Substitutions in a nanobody designed against an Actinomycetes alpha/beta hydrolase

The starting design was a nanobody (VHH) modelled against an alpha/beta hydrolase family protein from Actinomycetes. Its long CDR3 loop lay across a largely hydrophobic site, with CDR1 and CDR2 at the edge.

Target sequence: MLVGHSTGGYAVTAATACGLVEPAALCIVDGIVLDDRNASIAEHADVRTTEAADRLRTMFRYGWKADDDQMHAYVEQCVREAGGDWLNAGARPGLVEEVTRRSFMRCGHWWVRRPAIEEVATVTAVEPDAEVFPAVDVYARVTCPMTIVLAEDGFYASRRDEVRAVVDAVPGRRLIDISSNHNVPMTRPADLAAIILNLVRDRAATSTRNVD

Starting nanobody: QVQLQESGGGLVQAGGSLRLSCAASGGSISRYALAWFRQAPGKAREFAAGIIGGGSFADYEDSVKGRFTISRDNAKNTMYLQMNSLKPEDTAVYYCAARRIRGFFPMLFFFLMTYWGKGTQVTVSS

The two are predicted to dock like this:
């Protein structure tokens, strides 16, 4: 089973849709593409530019190279400011520090913040006529069981009917609402873990019965 | 297509406050990531504040953090920027901007804006 949150939700969907992986199931946590292909193509062109890449580096510190002091100072700042930050307000104790530290990879003498901008550019380099494209038609290519976990105060809260349409299009797809902001893994980690464990148990029980 | 109109700009003394409004038409702002950008004379346009989702997520440029508050009222189809403790350096044309919310790179929406207002002048005298 593959689980993806936010942009990672599209990443696991795309990998499955293009046949790169064949998971037993998908669990998509507040990371859905809902626009039709024409609308998505019209707005996707902006993400392909060098200017977009430069803004990603500046705004999100993607690929930022930090020494030890800079990395520690940044982590401390993120923890200090978490209460005023929508994504991290209500996050479980210690998770903001842990996740911020994990966003850095050790590279020689440097800490490099993930993702690298080149990795982001690879995702944005998708051609408009590709069979797998960040649009709602991607779900027609997903044949495995899929559960969408929708954050009730998240990025898609106002578009729940469209999410339901994706779920209702294929028998056995599920929609689970969770009382959380977009950052479900940080604000409802126990509830999310319970959802994932139940999906794994349901899949294992079904596979055992079918083998008989 | 959404259309955006700013209001609330003007002249204010340093240390004062202003509230900018961005009224939207032709689409519900609930489906959009919204932001304020500003352009000081002779400078590039820069991100000031952004808001996403049902109005809960907000992010700010470091120089305005703690002084500016972005908000939205989906029922009035309007976004706001409350600007407190204004400094002469805040003098700029302020633009509201919008981009359709998508699952692909939701955090990128603030700087890859598709729809722009015409701008409103804010002048902070010393």
């Amino acid at each position: 089973m593959l689980v993806g949150h936010s942009t990672g939700g599209y990443a696991v969907t795309a990998a499955t849709a293009c046949g790169l992986v064949e998971p037993a199931a998908l669990c998509i946590v507040d990371g859905i593409v809902l626009d039709d292909r024409n609308a998505s193509i019209a707005e996707h062109a902006d993400v392909r530019t060098t200017e977009a890449a430069d803004r990603l580096r500046t705004m999100f510190r993607y690929g930022w190279k930090a020494d030890d002091d800079q990395m520690h100072a940044y982590v401390e700042q993120c923890v200090r400011e978490a209460g005023g930050d929508w994504l991290n307000a209500g996050a479980r104790p210690g998770l903001v520090e842990e996740v911020t530290r994990r966003s850095f990879m050790r590279c020689g003498h440097w800490w490099v913040r993930r993702p690298a901008i080149e990795e982001v550019a690879t995702v944005t380099a998708v051609e408009p006529d590709a069979e797998v494209f960040p649009a709602v038609d991607v779900y027609a290519r997903v044949t495995c069981p899929m559960t969408i976990v929708l954050a009730e105060d998240g990025f898609y809260a106002s578009r729940r009917d469209e999410v339901r349409a994706v779920v209702d299009a294929v028998p056995g797809r599920r929609l689970i609402d969770i009382s959380s902001n977009h950052n479900v893994p940080m604000t409802r980690p126990a509830d999310l873990a319970a959802i994932i464990l139940n999906l794994v148990r349901d899949r294992a029980a079904t596979s055992t019965r079918n083998v008989d | 297509q959404v259309q955006l109109q700013e209001s609330g700009g003007g002249l204010v003394q340093a240390g004062g406050s202003l509230r900018l409004s961005c009224a939207a038409s032709g689409g519900s702002i609930s489906r959009y990531a919204l932001a304020w950008f500003r352009q000081a004379p002779g400078k590039a346009r820069e991100f000031a504040a952004g808001i996403i989702g049902g109005g809960s997520f907000a992010d700010y440029e470091d120089s305005v953090k703690g002084r500016f508050t972005i908000s939205r009222d989906n029922a009035k189809n309007t976004m706001y920027l409350q600007m407190n403790s204004l400094k002469p350096e805040d003098t700029a044309v302020y633009y509201c901007a919008a981009r359709r919310i998508r699952g692909f790179f939701p955090m990128l929406f603030f700087f890859l804006m598709t729809y722009w207002g015409k701008g409103t002048q804010v002048t902070v005298s010393s």

Residues are numbered sequentially along each chain, not by an antibody scheme. The binder's Phe104, Phe105, Pro106, Met107 and Leu108 supplied much of the nonpolar contact, while its Arg99, Arg100 and Arg102 paired with acidic target residues. All structures here were computed, and each effect reflects a prediction about the interface rather than a measurement. Each variant was built on and compared with the best design so far, called the template.

The first variant combined F57Y, F104W and Y115F. Phe57 in CDR2 rested on target Trp86, Phe104 sat among target Tyr10, His44, Val123, Thr124 and Pro134, and Tyr115 grazed target Glu43. The set was predicted to be harmless but no improvement. Tyr57 added target Phe155, Trp104 kept its neighbors and made a backbone hydrogen bond to target Thr7, and Phe115 had no lasting contact. Exchanging aromatics probably preserved the fit.

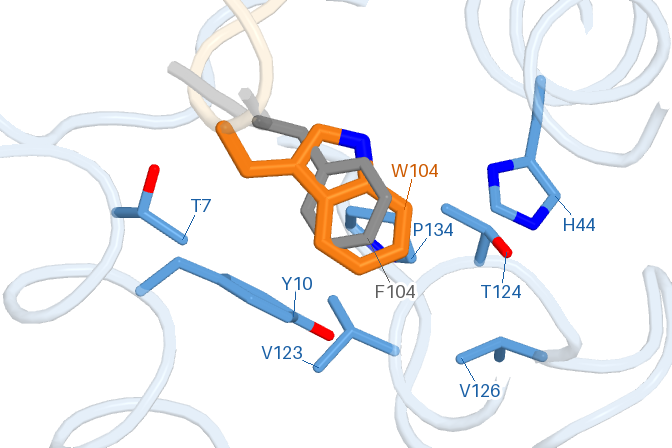
F104W near target Thr7, Tyr10 and Pro134, with the old side chain gray, the new one orange and target residues blue. Here and below, any dashes link polar atoms that lie close in one sampled model; the text counts only contacts that most of the models share.

Next came G103S and M107L in CDR3. The Gly103 backbone hydrogen-bonded to target Ile32 and Tyr156, and Met107 lay against target Phe60 and Leu87. Computed binding stayed level. Ser103 traded those bonds for contact with target Val33 and Tyr156, while Leu107 also reached target Trp86 and Phe155. Extra packing may have offset the lost polar contacts.

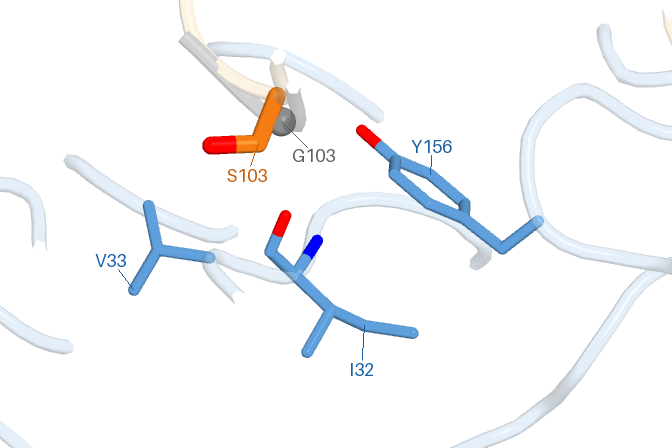
G103S beside target Ile32, Val33 and Tyr156.

S56R, R100K and G103N altered a serine hydrogen-bonded to target Asp153, an arginine paired with target Asp35, and the same glycine. Predicted affinity fell. The binder could not be placed reliably, so no contacts explain this, though asparagine may have been too large where serine had fitted.

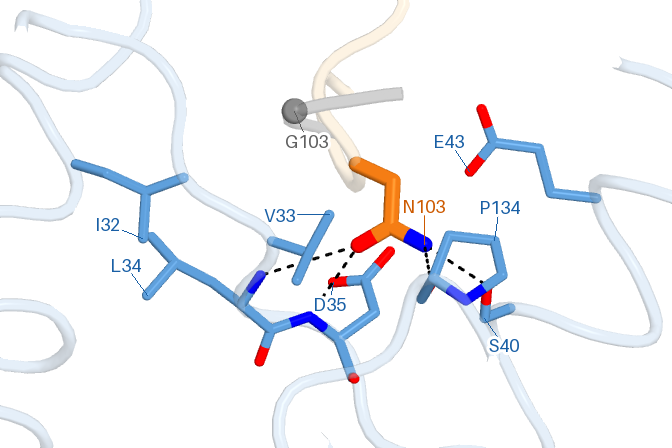
G103N near target Ile32, Val33 and Asp35.

S30W and R31P in CDR1 were tried with L108Y. The Ser30 backbone bonded to target Ser158, Arg31 paired with target Glu162, and Leu108 touched target Leu56 and Phe60. The combination was computed to be neutral. Trp30 and Pro31 leaned on target Ser158 and Arg159, and Tyr108 on target Val47, Leu56 and Thr124, perhaps compensating for the missing bonds.

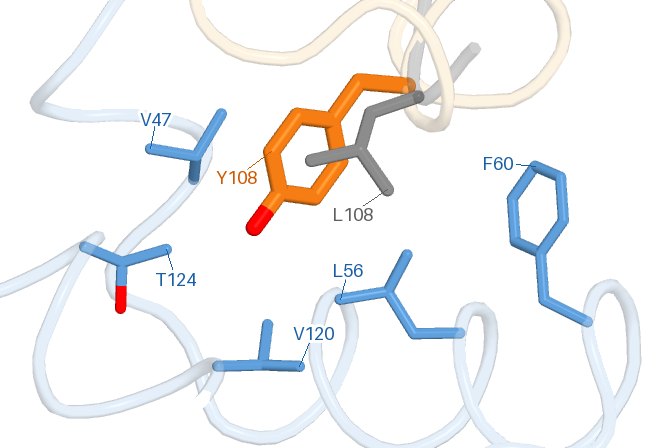
L108Y among target Val47, Leu56, Phe60 and Thr124.

Another variant carried S56E, R99G and L112I. Ser56 bonded to target Asp153, Arg99 formed a salt bridge with target Asp46, and Leu112 met target Val47 and Ala52. These were predicted to diminish binding, and the pose became uncertain. Glutamate beside an aspartate, or a loop loosened by glycine, could have been responsible.

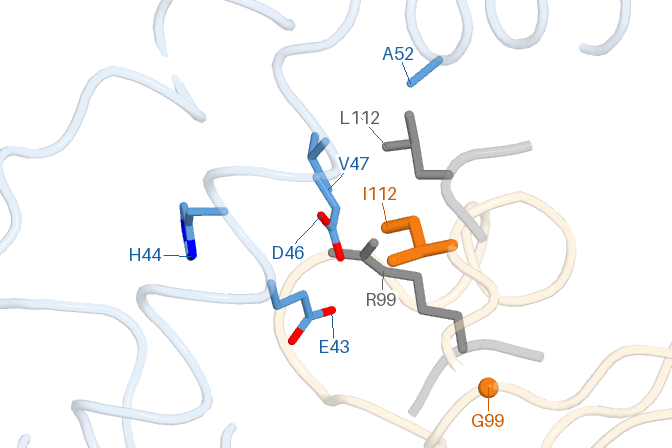
L112I and R99G with target Glu43, Asp46, Val47 and Ala52.

F57K, R99E and I101L replaced the ring on target Trp86, the arginine at target Asp46, and an isoleucine whose backbone bonded to target Arg159. Predicted affinity hardly moved. Lys57 met target Asp153, Leu101 brushed target Phe155, and Glu99 faced the like charge of target Asp46. New salt bridges from binder Arg31 and Arg100 to target Asp35 and Glu43 may have balanced that repulsion.

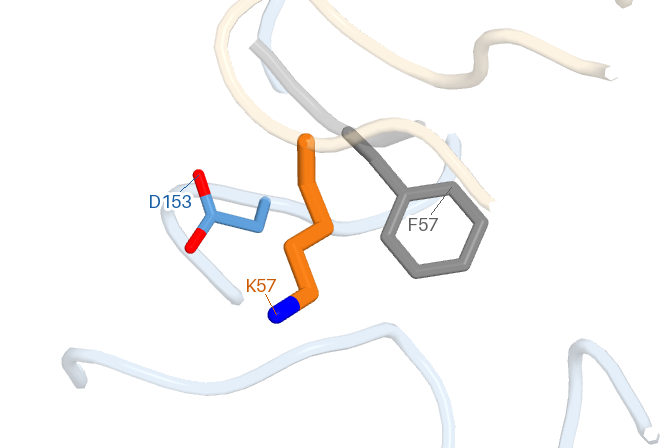
F57K beside target Asp153, with the old binder overlaid on the new pose.

G54T, R99F and L108R changed a glycine skimming target Gly154, the arginine paired with target Asp46, and the leucine on target Leu56 and Phe60. Computed binding went down, with no dependable pose. One plausible cost was putting a charge on a nonpolar patch that had accepted leucine and tyrosine.

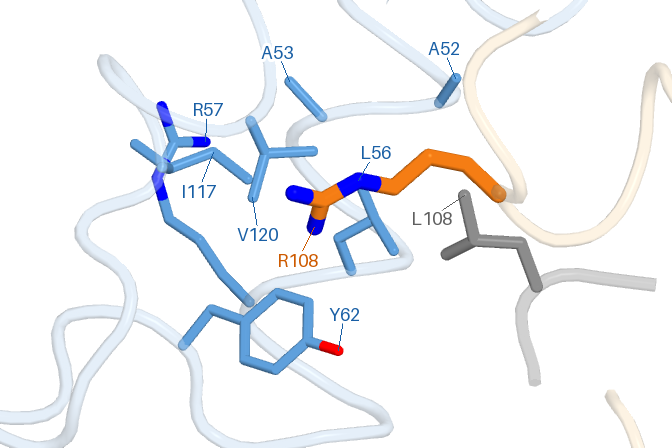
L108R overlaid on the earlier pose, near target Ala52, Leu56 and Val120.

G54D, I101H and F104V followed, at residues that respectively grazed target Gly154, bonded to target Arg159 and occupied the pocket by target Tyr10. They were predicted to be harmful. No reliable placement emerged, but valine may have been too short for that pocket.

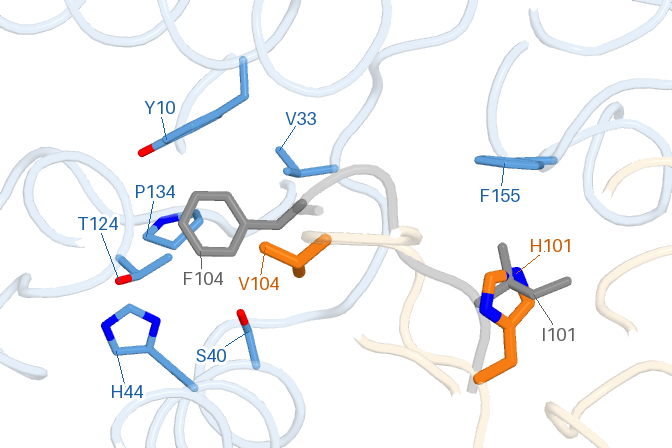
F104V and I101H with target Tyr10, Val33, Pro134 and Phe155.

R31K was then paired with G55S. Arg31 bridged to target Glu162 but also lay near the positive target Arg159, while Gly55 in CDR2 had no regular partner. Predicted affinity rose, and this variant replaced the starting design as the template. Lys31 made no persistent contact, Ser55 touched target Gly154, and binder Ser56 gained a backbone hydrogen bond to target Asp153. A better seated CDR2 was a possible cause.

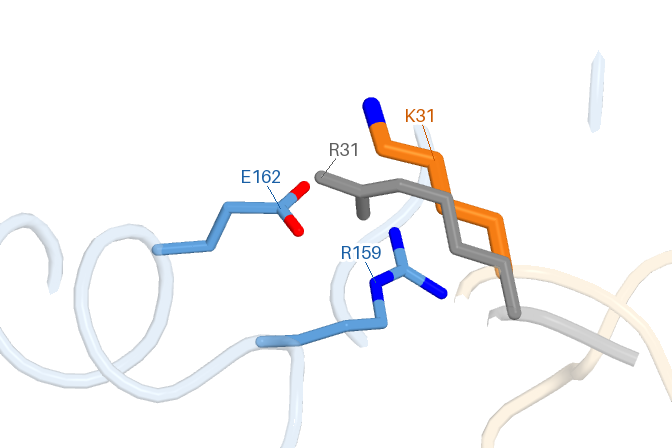
R31K with target Arg159 and Glu162.

On this template, S56G, F111Y and L112I changed a serine bonded to target Trp86 and Asp153, a ring on target Arg55 and Met59, and a leucine against target Asp46. The result was computed to be unfavorable. Tyr111 and Ile112 kept those partners, but Gly56 lost its own and binder Phe57 left target Phe155, suggesting that the serine had helped anchor CDR2.

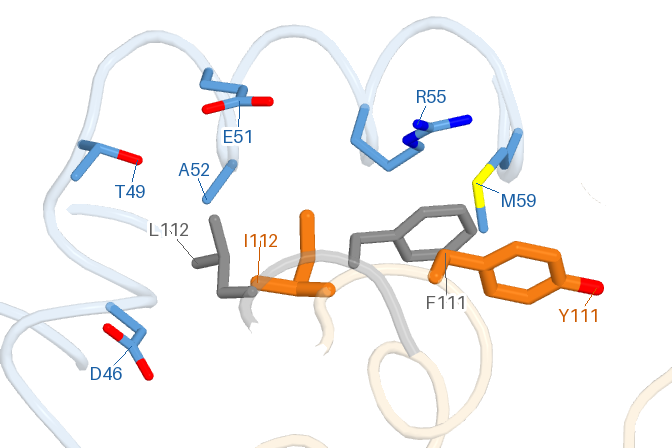
L112I and F111Y near target Asp46, Ala52, Arg55 and Met59.

S30G, F111Y and L112D revisited the same two CDR3 contacts, along with the serine bonded to target Ser158. Computed binding was essentially unchanged. Gly30 kept the bond, which needed only backbone, and Tyr111 lay on target Glu51 and Arg55. Asp112 approached the like-charged target Asp46 and binder Arg102 lost its salt bridges, so the contacts do not readily explain this tolerance.

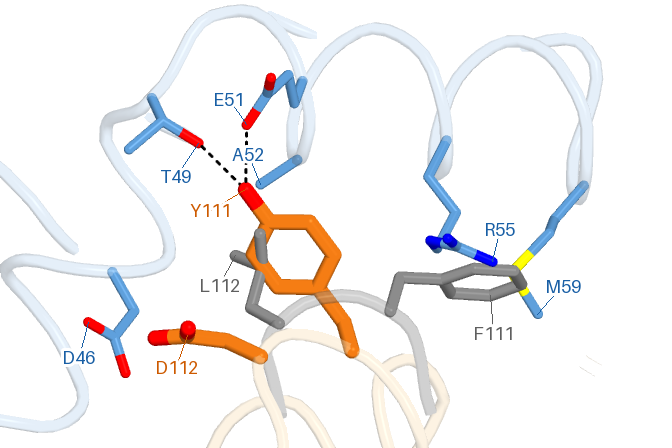
F111Y and L112D near target Asp46, Glu51 and Arg55.

The next variant made K31R, F104L and P106I. Lys31 had no stable partner, Phe104 now touched target His44, Val47 and Pro134, and Pro106 rested on target Phe155. The set was predicted to boost binding and was carried forward. Arg31 remained unengaged, Leu104 settled against target Tyr10 and Val33, and Ile106 reached both target Phe155 and Tyr156. The aliphatic pair may have matched this hydrophobic surface more closely, outweighing polar contacts lost nearby.

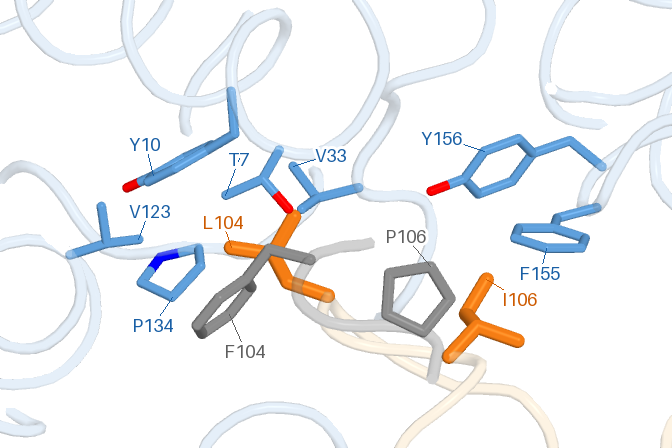
F104L and P106I among target Tyr10, Val33, Phe155 and Tyr156.

S30V, L104F and L112Y replaced the serine at target Ser158, the leucine on target Tyr10 and Val33, and a leucine only just reaching target Asp46 and Val47. Predicted affinity fell. Val30 kept the backbone bond, Tyr112 bonded to target Ala52, and Phe104 met target Thr7, Val33, Val123 and Pro134. Binder Phe105 and Ile106 lost target Thr7 and Tyr156 respectively, so the restored ring may have displaced its neighbors.

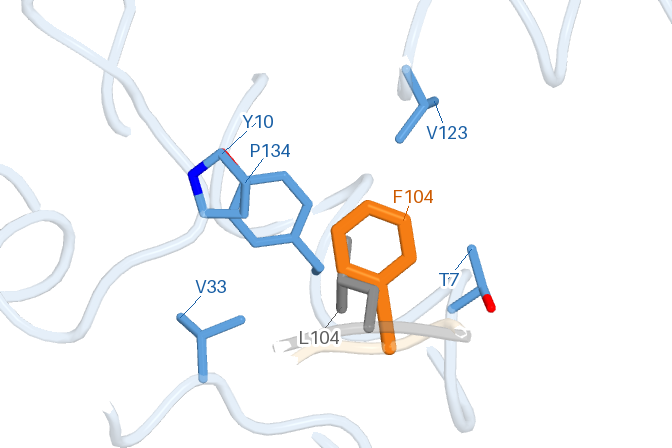
L104F among target Thr7, Tyr10, Val33 and Pro134.

S55N, R99I and F109L came next. Ser55 touched target Gly154, Arg99 bridged target Glu43 and Asp46, and Phe109 also lay on that glutamate. Computed binding went down sharply, leaving no trustworthy pose. Losing the salt bridges may have mattered, although an earlier template had tolerated glutamate at binder position 99.

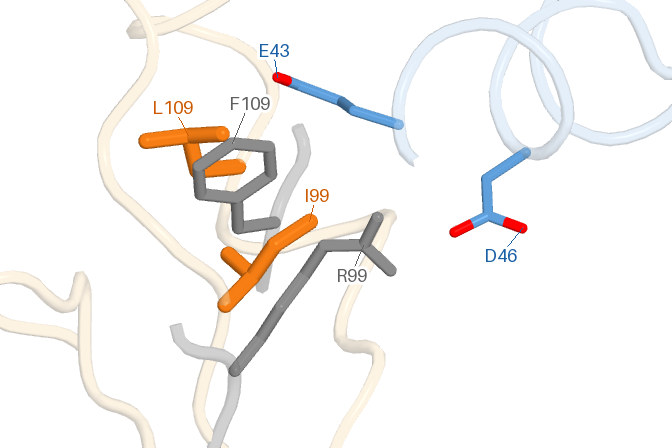
R99I and F109L beside target Glu43 and Asp46.

A33V, F57Y and I101L involved a CDR1 alanine without lasting target contact, the ring on target Trp86, Leu87 and Phe155, and the isoleucine bonded to target Arg159. They were predicted to be helpful and entered the template. Each new residue behaved like its predecessor, so the contacts leave the gain unexplained.

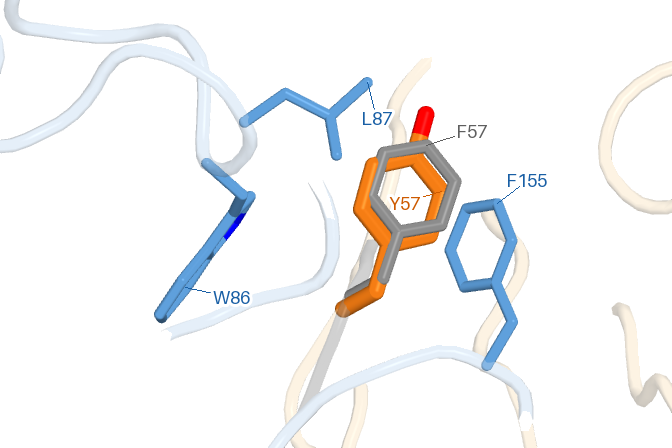
F57Y against target Trp86, Leu87 and Phe155.

L104V, F105Y and L108P all lay in the hydrophobic stretch of CDR3. Leu104 touched target Tyr10 and Val33, Phe105 sat among target Val47, Leu56, Val120, Val123 and Thr124, and Leu108 met target Ala52 and Arg55. Predicted affinity fell steeply. The binder shifted, putting Val104 on target Tyr10 and Pro134 and Pro108 on target Trp86, while Tyr105 retained only target Val47 and Thr124. A shorter side chain, a hydroxyl in nonpolar surroundings and a proline-constrained backbone could each have contributed.

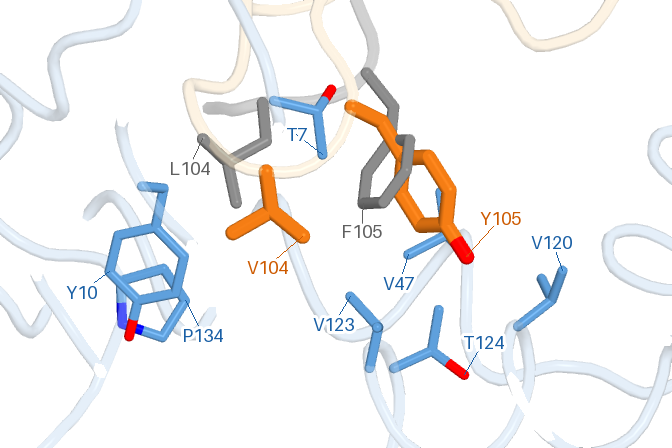
F105Y and L104V with target Tyr10, Val47, Thr124 and Pro134.

A58K, F109L and F111Y changed an unengaged CDR2 alanine, a ring now on target Val47, and the ring on target Arg55 and Met59. This was computed to be favorable, and the variant became the template. Lys58 and Leu109 lightly touched target Trp86 and Glu43, Tyr111 kept its partners, and binder Leu108 regained target Leu56. The loop may have repacked subtly, but no single substitution can be credited.

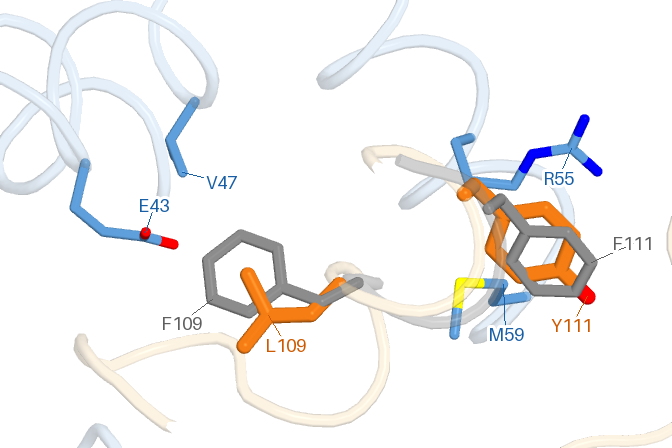
F111Y and F109L near target Glu43, Val47, Arg55 and Met59.

S56R, G103K and Y111R replaced the serine bonded to target Asp153, a glycine skirting target Asp35, Glu43 and Tyr156, and the tyrosine on target Arg55 and Met59. They were predicted to diminish binding greatly. Without a credible pose the cause is uncertain, though crowding at binder position 103 and repulsion from target Arg55 are candidates.

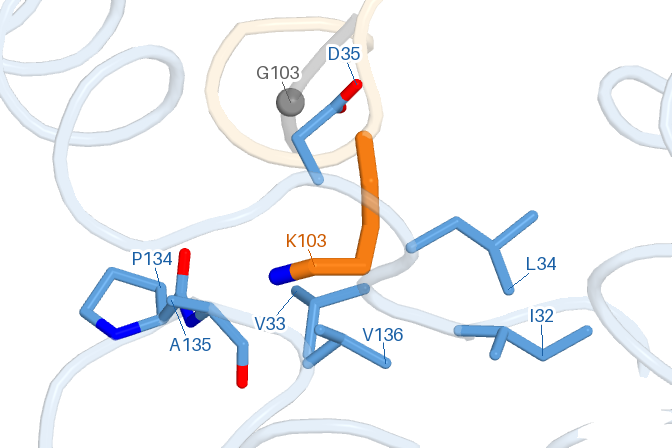
G103K overlaid on the earlier pose, near target Ile32, Asp35 and Pro134.

The best design overall was the template completed by A58K, F109L and F111Y. It also carried A33V, G55S, F57Y, I101L, F104L and P106I, with Arg31 restored. Its predicted binding was far better than that of the start, and its interface was modelled with confidence.

Final nanobody: QVQLQESGGGLVQAGGSLRLSCAASGGSISRYVLAWFRQAPGKAREFAAGIIGGSSYKDYEDSVKGRFTISRDNAKNTMYLQMNSLKPEDTAVYYCAARRLRGLFIMLLFYLMTYWGKGTQVTVSS

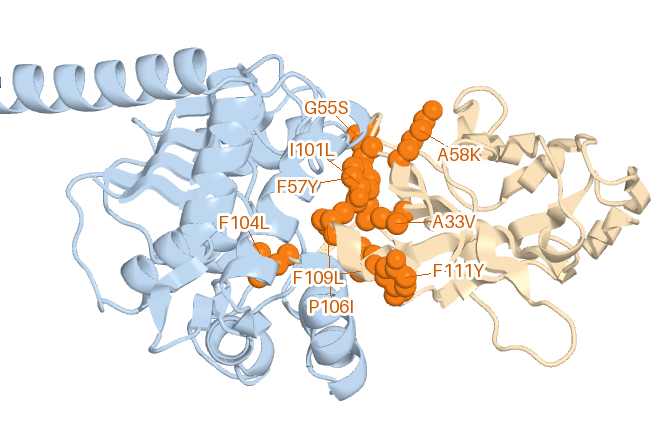
The final complex, with the target pale blue, the binder pale orange and side chains differing from the start as orange spheres.

Against this target, the predictions favored a hydrophobic CDR3 core: Leu104 by target Tyr10, Val33 and Pro134, Phe105 by target Val47 and Val120, Ile106 on target Phe155, methionine or leucine at 107 by target Phe60 and Leu87, and a bulky uncharged residue at 108 by target Leu56. Aromatics flanked it, at binder position 57 on target Trp86 and at 111 on target Arg55 and Met59.

At the rim, the predictions favored small polar residues at binder positions 55 and 56 near target Asp153. The best design also kept Arg99 and Arg102 facing target Asp35, Glu43 and Asp46, although individual salt bridges were sometimes dispensable, and backbone bonds from positions 30 and 101 to target Ser158 and Arg159. The predictions disfavored variants that replaced binder Ser56 or introduced an uncharged residue at 99, asparagine or lysine at 103, valine at 104, or arginine or proline at 108. Because substitutions always came in groups, these preferences remain inferences.